Designing a minibinder against a DUF2249 protein

The target is a DUF2249 domain-containing protein from Hydrogenophilus, and the sequence used here may be just one domain of it.

Target sequence: MSDPAVAHDKPWAEPPPGFTEVGCVTIDARTWLPPEPFNRTIETLETLHPDQWIRLLLYRHPLPLFDALDEWGWRYSCHDHGDGTVEIHIWKPLP

The binder is a helical miniprotein of 90 residues.

Starting binder: MPETREERMERLMERLISRLERELRRRGLELASLSDDEAFRLFPMLVFMPDYPPGPGYPALLAEVERKMGKYREVFYRAKRRVLEERAAQ

The predicted pose of the binder on its target:
């Protein structure tokens, strides 16, 4: 059985162009307090391989995180779901 | 040489403190009138969840979030001082 909390209960957005679900690192932070979603995301980005990307789940659009991603040159996109989940994809810019 | 991790974090923290400053002003407060501890206590909820409605459990929530922010305390204090110094020089 795959992870029942994440993998099979919802249709997540398609991976970013050039990526697959195999490279997905999921951070489900919908119940986390600040700054844990921000901190975990930044830490994960520091070790992210070129074929990996992050699927971050929150109940809000994380403007401070977007500031950091913009400042540091990471790519991202947002995908809103009907249950209030905001699915954010984050990946390394190409060389 | 690339910017160090500490340098990147401090620069980002200055940007986040500018967000804190804007959120405080929306509420009739000035960053310069708050002690370092007062500002740090308010910082994460005002910056990361500015629309969270205060209620009976809000003081307990602030305390819990402040405990989780501990590793950012020193860089926050340095960045707050630098932001305020920049404001005073203008």
């Amino acid at each position: 059985m795959s992870d029942p909390a994440v993998a099979h209960d919802k249709p997540w957005a398609e991976p970013p162009p050039g990526f697959t679900e195999v490279g997905c690192v999921t951070i489900d932070a919908r119940t986390w307090l600040p700054p844990e979603p921000f901190n975990r995301t930044i830490e994960t980005l520091e070790t992210l391989h070129p074929d990996q990307w992050i699927r971050l789940l929150l109940y809000r659009h994380p403007l401070p995180l977007f500031d950091a991603l913009d400042e540091w040159g990471w790519r991202y996109s947002c995908h809103d779901h009907g249950d209030g989940t905001v699915e954010i994809h984050i990946w390394k810019p190409l060389p | 040489m690339p910017e160090t991790r500490e340098e990147r974090m401090e620069r980002l923290m200055e940007r986040l403190i500018s967000r804190l400053e804007r959120e405080l002003r929306r509420r009739g407060l000035e960053l310069a009138s708050l002690s370092d501890d007062e500002a740090f206590r308010l910082f994460p909820m005002l910056v990361f969840m500015p629309d969270y409605p205060p209620g009976p459990g809000y003081p307990a929530l602030l305390a819990e979030v402040e405990r989780k922010m501990g590793k950012y305390r020193e860089v926050f204090y340095r960045a707050k001082r630098r932001v305020l110094e920049e404001r005073a020089a203008q």

The target's site includes a loop, Leu33 to Pro35, and two helical stretches, Glu36 to Glu46 and Leu63 to Trp72. It mixes nonpolar residues such as Phe38, Ile42 and Pro64 with acidic ones such as Asp67 and Glu71.

All structures and binding effects described here are computed, not measured. Each mutant is compared with the parent sequence, meaning the best design so far. Mutations are always in the binder.

What happens when Leu16Glu and Glu64Asp are made together? Leu16, in the first helix, rests against the target's Pro64, while Glu64, in the third, only grazes the target's Leu33.

Prediction: a loss, and the binder docks differently. Glu16 lies against the target's Arg60 and hydrogen-bonds to its His61, while Asp64 makes no lasting contact. A charge probably suits the nonpolar Pro64 surface poorly, though the two effects cannot be separated.

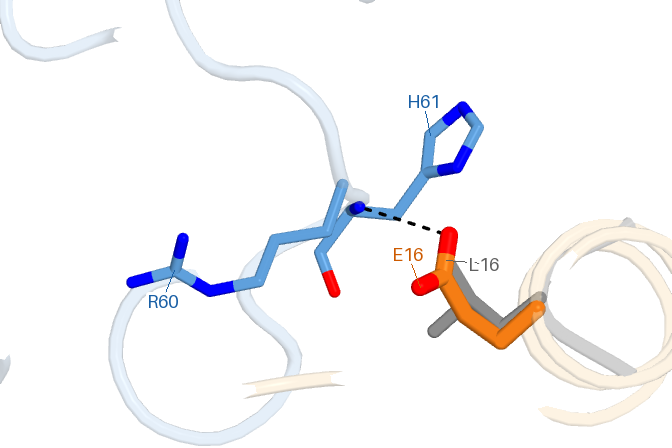
Leu16Glu near target Arg60 and His61, with the binders overlaid, the old side chain gray, the new one orange and target residues blue. The close-ups each come from a single predicted structure, whose polar contacts are dashed; a bond that most other predictions lack is treated as absent in the text.

What does Arg5Tyr do? Arg5, early in the first helix, forms a salt bridge with the target's Glu46.

Prediction: essentially no change. Tyr5 only brushes Glu46, which suggests that this salt bridge contributes little. The parent sequence stays.

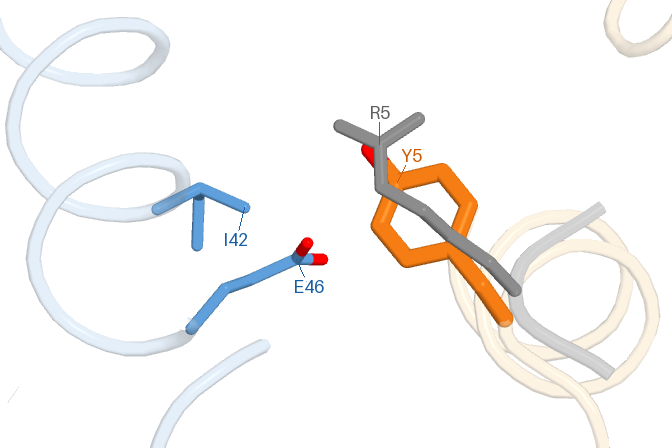
Arg5Tyr with target Ile42 and Glu46.

How does the binder respond to Arg19Gly with Val65Tyr? Arg19, in the first helix, lies against the target's Leu63 and pairs with its Asp67. Val65, in the third, touches the target's Pro34.

Prediction: the pair brings a loss and shifts the pose. Gly19 has only a glancing contact with Pro64, Tyr65 meets Pro35 and Phe38, and the binder's Arg5 and Arg11 lose their salt bridges. Glycine removes a charge pair and tends to weaken helices, but the bulky tyrosine could also be responsible.

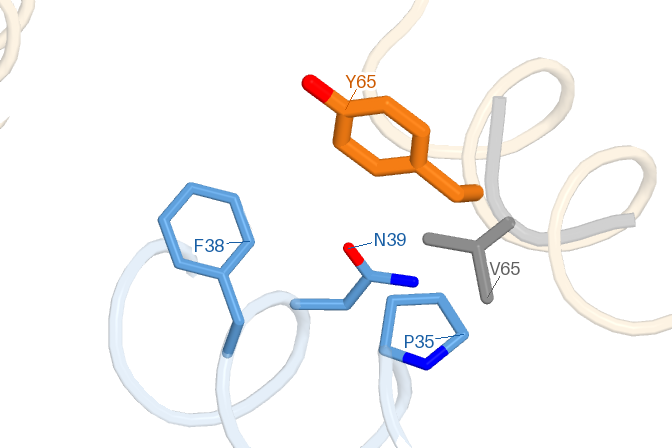
Val65Tyr near target Pro35, Phe38 and Asn39, with the binders overlaid.

What follows from Met9Tyr and Glu85Arg? Met9, in the first helix, sits against the target's Trp72. Glu85, late in the third, has no regular contact with the target.

Prediction: a gain, and both mutations enter the parent sequence. Tyr9 keeps Trp72, reaches Ile42 and Glu46, and hydrogen-bonds to Glu46. The binder's Arg8 and Arg11 add polar contacts, though its Arg15 loses a salt bridge to Asp67. Arg85 remains off the interface, so tyrosine is the likelier cause, but this mutant alone cannot show it.

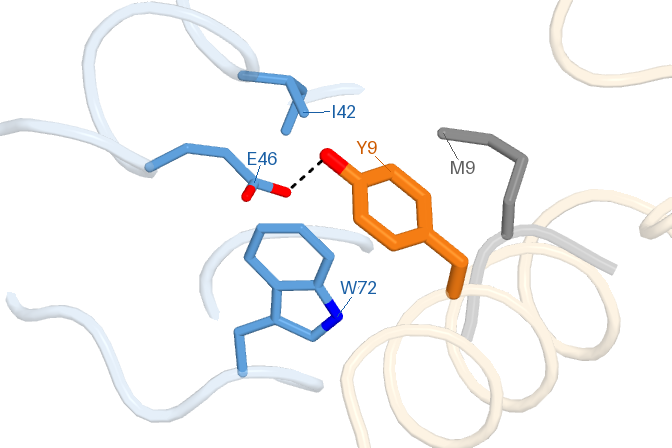
Met9Tyr with target Ile42, Glu46 and Trp72.

What about Phe48Leu with Val65Phe? Phe48, in the second helix, nestles among the target's Pro34, Pro35, Phe38 and Pro64. Val65 now touches Pro35.

Prediction: a large loss, with no reliable bound arrangement. Aromatic rings stack well on prolines, and leucine may fill this patch less well. Phe65 might also crowd the loop, so neither mutation can be singled out.

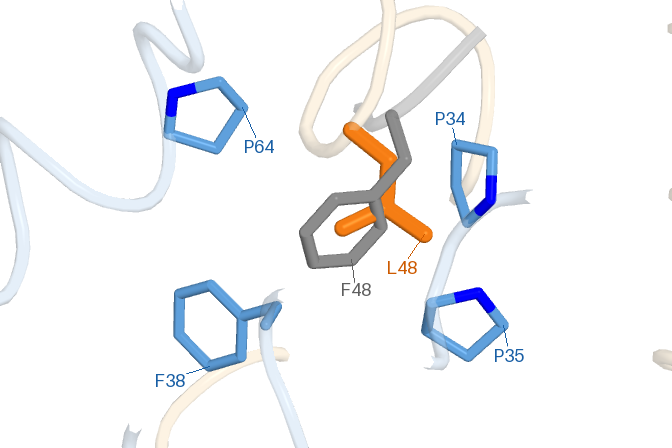
Phe48Leu with target Pro34, Pro35, Phe38 and Pro64.

What does Tyr9Met do while Arg85 stays in place? Tyr9 spans the target's Ile42, Glu46 and Trp72, with a hydrogen bond to Glu46.

Prediction: the reversal is a loss. Met9 touches only Trp72, and the binder's Arg8 loses its salt bridge to Glu46. This isolates the benefit of tyrosine, probably a ring that covers nonpolar surface while its hydroxyl meets the acid.

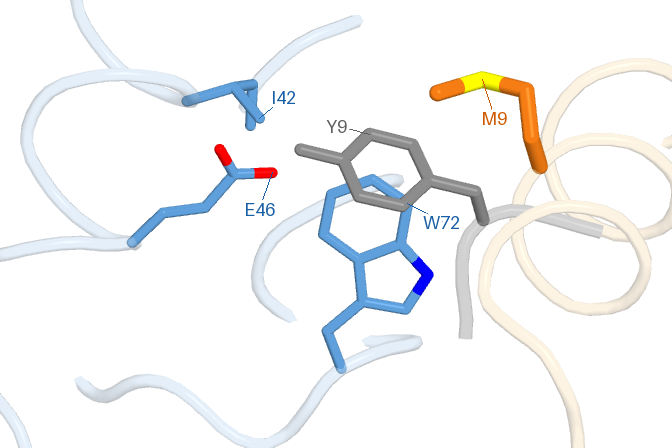
Tyr9Met with target Ile42, Glu46 and Trp72.

How do Arg11Asn and Phe48Tyr fare together? Arg11, in the first helix, holds the target's Glu71 through packing, a salt bridge and a backbone hydrogen bond. Phe48 occupies the patch of prolines around the target's Phe38.

Prediction: a large loss leaves the binder without a dependable pose. Asparagine lacks arginine's reach and charge, and tyrosine may push a hydroxyl into nonpolar surroundings. Either could account for the result.

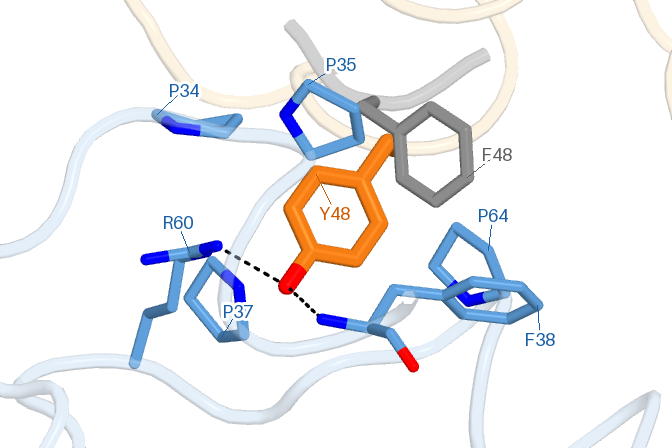
Phe48Tyr with target residues including Pro34, Pro35, Phe38 and Pro64.

What is the effect of Met69Gln? Met69, in the third helix, leans on the target's Pro35.

Prediction: this single mutation causes a large loss. Gln69 still touches Pro35, but contacts change elsewhere: the binder's Pro44 and Met45 meet the target's loop, while its Arg8 and Tyr9 lose contacts with Glu46. A polar amide may disturb nonpolar packing that positions the helices.

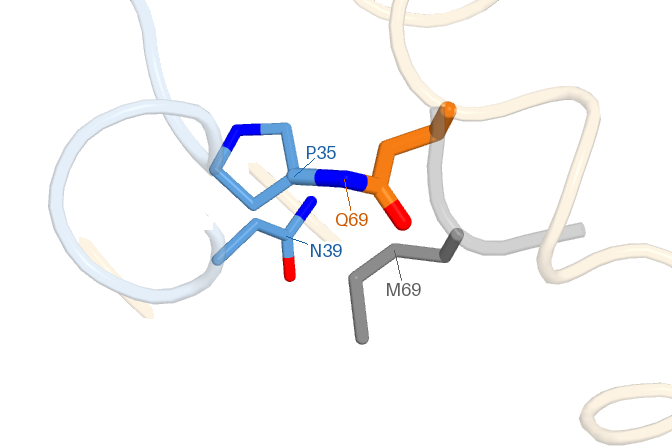
Met69Gln with target Pro35 and Asn39.

What comes of Leu12Pro with Lys71Pro? Leu12, in the first helix, fits against the target's Phe38, Ala68 and Trp72. Lys71, in the third, pairs with the target's Glu43.

Prediction: a large loss, and no trustworthy complex emerges. Proline cannot donate the backbone hydrogen bond a helix needs, so both helices may be distorted. That makes the value of either original side chain hard to judge.

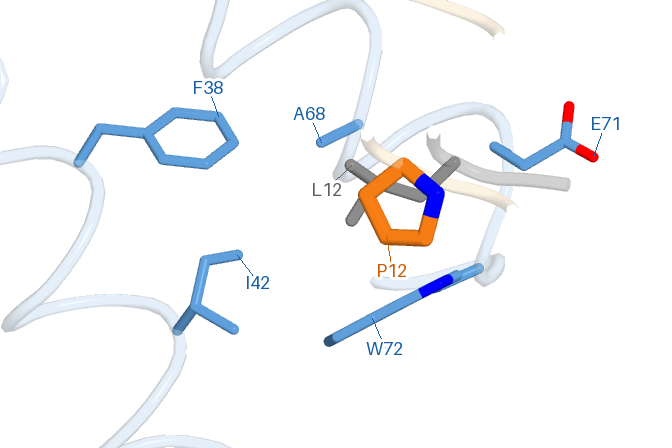
Leu12Pro with target Phe38, Ile42, Ala68, Glu71 and Trp72.

How does Met69Arg behave? It replaces the methionine on the target's Pro35 with a long, positively charged side chain.

Prediction: the loss is large, and the binder cannot be placed with confidence. Taken with the glutamine mutant, this suggests that position 69 needs nonpolar character, even on a target rich in acids.

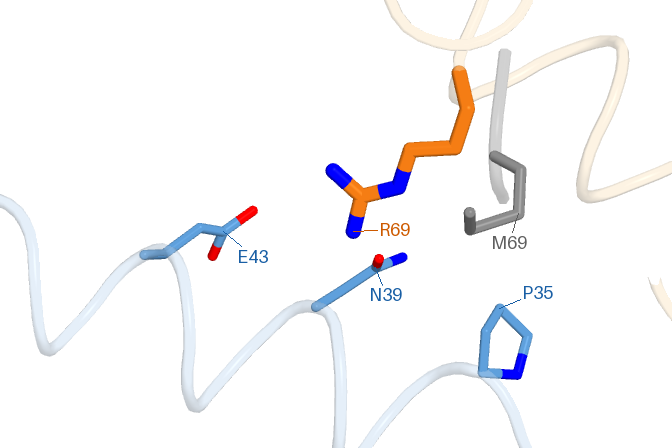
Met69Arg overlaid on the parent's pose, with target Pro35, Asn39 and Glu43.

What does Glu64His change? In the current parent sequence, Glu64 of the third helix makes no persistent contact with the target.

Prediction: a gain, so His64 is carried forward. It settles against the target's Leu33 and Glu36 and hydrogen-bonds to Glu36. These contacts come and go in later models, so removing a negative charge near Glu36 may matter as well.

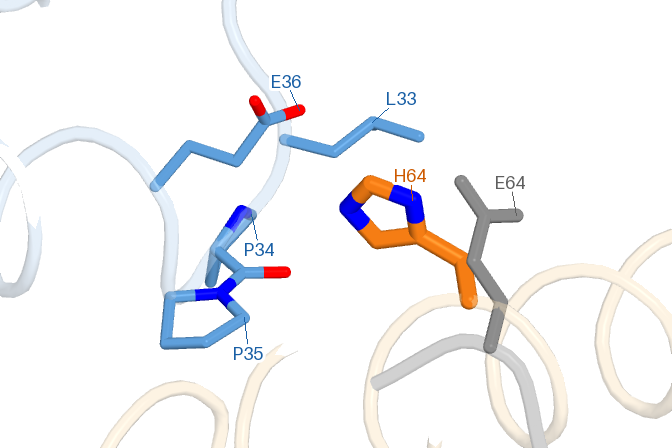
Glu64His with target Leu33, Pro34, Pro35 and Glu36.

What about Leu61Arg? Leu61, a turn earlier in the same helix, now only skims the target's Leu33.

Prediction: Arg61 gives a gain and joins the parent sequence. It makes fuller contact with Leu33, plausibly through the long hydrocarbon part of its side chain. Its charge may also suit the acidic site, although no salt bridge appears.

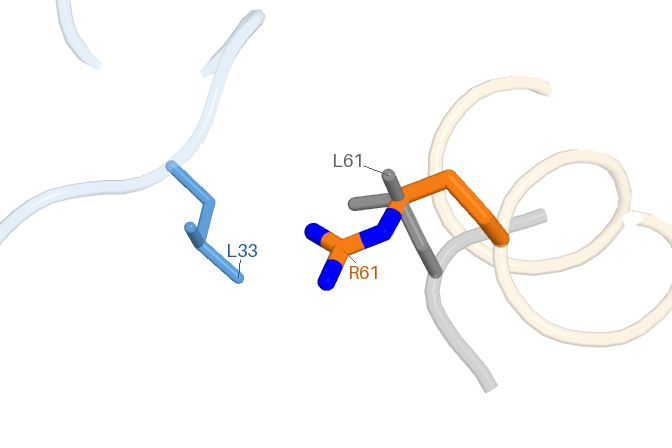
Leu61Arg with target Leu33.

What happens with Lys80His? Lys80 lies farther along the third helix and does not engage the target.

Prediction: neither a gain nor a loss. His80 also stays clear of the target, which probably explains the tolerance. Lysine is retained.

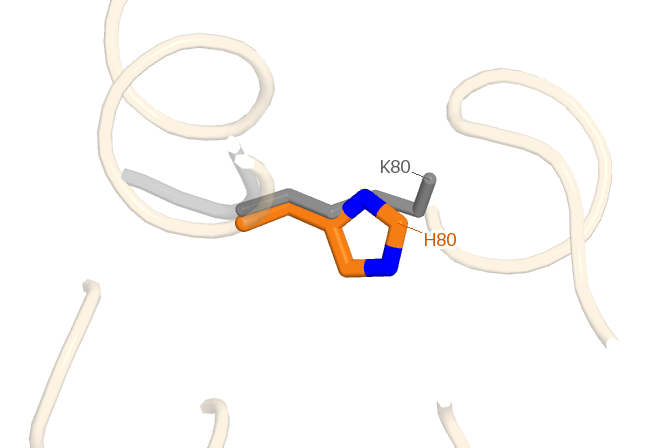
Lys80His, with no target residue near enough to draw.

How does Arg15Asn play out? Arg15, in the first helix, lies along the target's Asp67 and forms salt bridges with its Asp70 and Glu71.

Prediction: a large loss. Asn15 hardly reaches Asp67, Ala68 or Glu71, and the binder's Arg11 loses its hydrogen bond to the Glu71 backbone. This acidic cluster appears to call for a long, positive side chain.

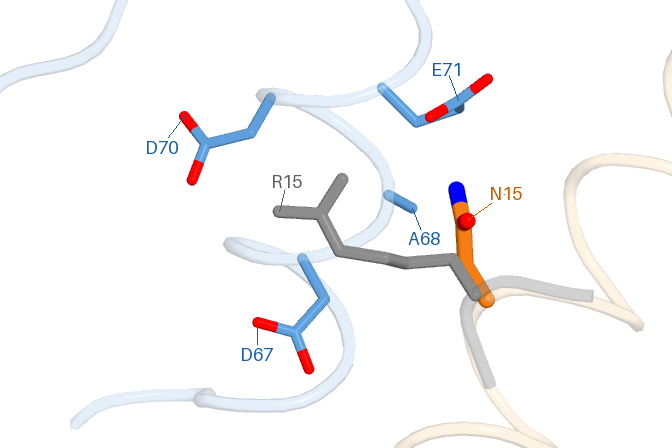
Arg15Asn with target Asp67, Ala68, Asp70 and Glu71.

What does Tyr9Met do now that His64 and Arg61 are present? Tyr9 still touches the target's Ile42 and Trp72 and hydrogen-bonds to its Glu46.

Prediction: once more, a loss. Met9 keeps only Trp72, and the binder's Leu16 slips off the target's Phe38. The advantage of tyrosine seems to hold despite the changes in the third helix.

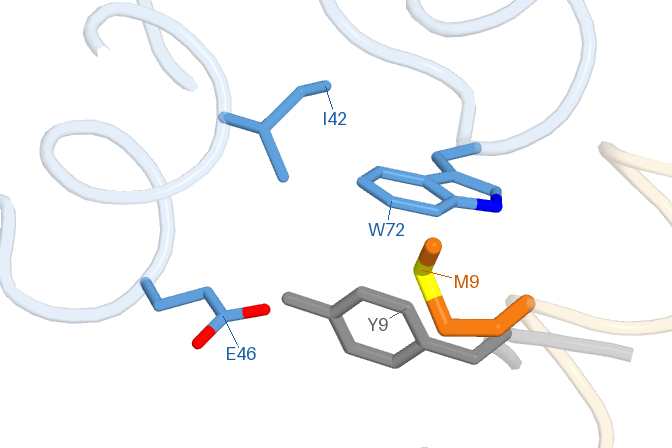
Tyr9Met with target Ile42, Glu46 and Trp72.

What results from Glu66Met with Tyr77Met? Both positions are in the third helix, and neither has a sustained contact with the target.

Prediction: no appreciable change, so neither is kept. Both methionines remain off the interface. The binder's His64 gains contacts with Leu33, Pro34 and Glu36 while its Lys68 loses a salt bridge to Glu36, with no evident net effect.

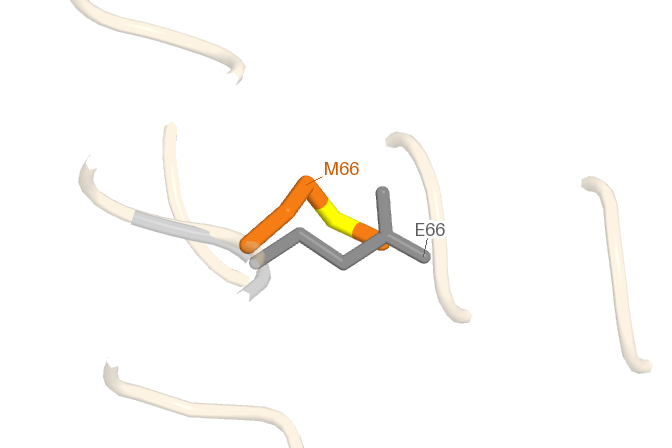
Glu66Met, with no target residue within drawing range.

And what does Tyr9Leu do? It puts a branched, nonpolar side chain where tyrosine meets the target's Ile42, Glu46 and Trp72.

Prediction: here the loss is large. Leu9 touches only Trp72, and the binder's Arg11 and Leu16 lose contacts too. Like methionine, leucine lacks the ring and hydroxyl that seem to suit this spot, though the contacts do not explain why it fares so poorly.

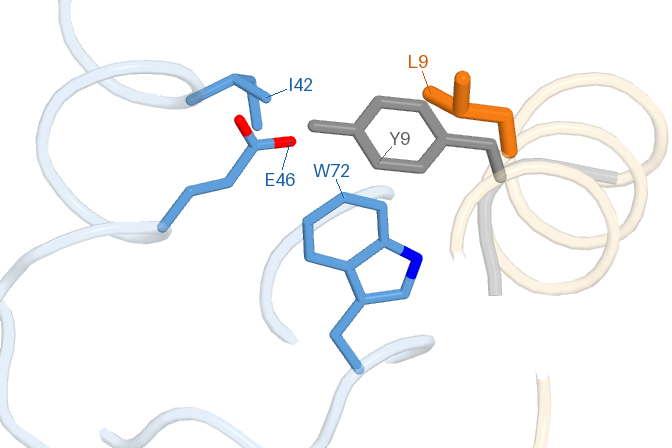
Tyr9Leu with target Ile42, Glu46 and Trp72.

The best design carries Met9Tyr, Leu61Arg, Glu64His and Glu85Arg. It shows a large predicted gain over the starting binder, and its interface is modelled with confidence.

Final binder: MPETREERYERLMERLISRLERELRRRGLELASLSDDEAFRLFPMLVFMPDYPPGPGYPARLAHVERKMGKYREVFYRAKRRVLRERAAQ

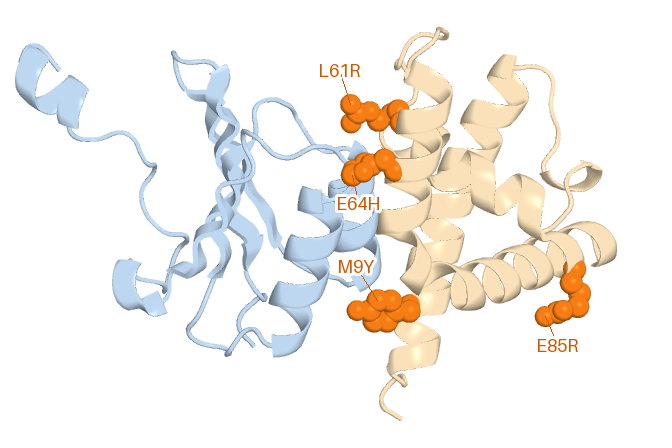
The final complex, with the target pale blue, the binder pale orange and side chains that differ from the start as orange spheres.

The predictions favor a binder that covers the target's nonpolar patches and meets its acids with long, positive side chains. The clearest preferences are tyrosine at binder position 9, spanning the target's Ile42, Glu46 and Trp72; arginine at 15, facing Asp70 and Glu71; and nonpolar methionine at 69, on Pro35. Near the target's Leu33, they favor arginine at 61 and histidine at 64.

The binder's Leu12, Leu16 and Phe48 supply nonpolar packing, and its Arg11, Arg19 and Lys71 supply salt bridges. Keeping them is prudent, although each was changed only alongside another mutation. Positions 5, 66, 77 and 80 tolerate the replacements tried, and Arg85 has no demonstrated benefit of its own.

The predictions argue against methionine or leucine at 9, a short neutral residue at 15 and polar residues at 69. Less certainly, they discourage a charge at 16, bulky rings at 65, and proline or glycine within the contacting helices.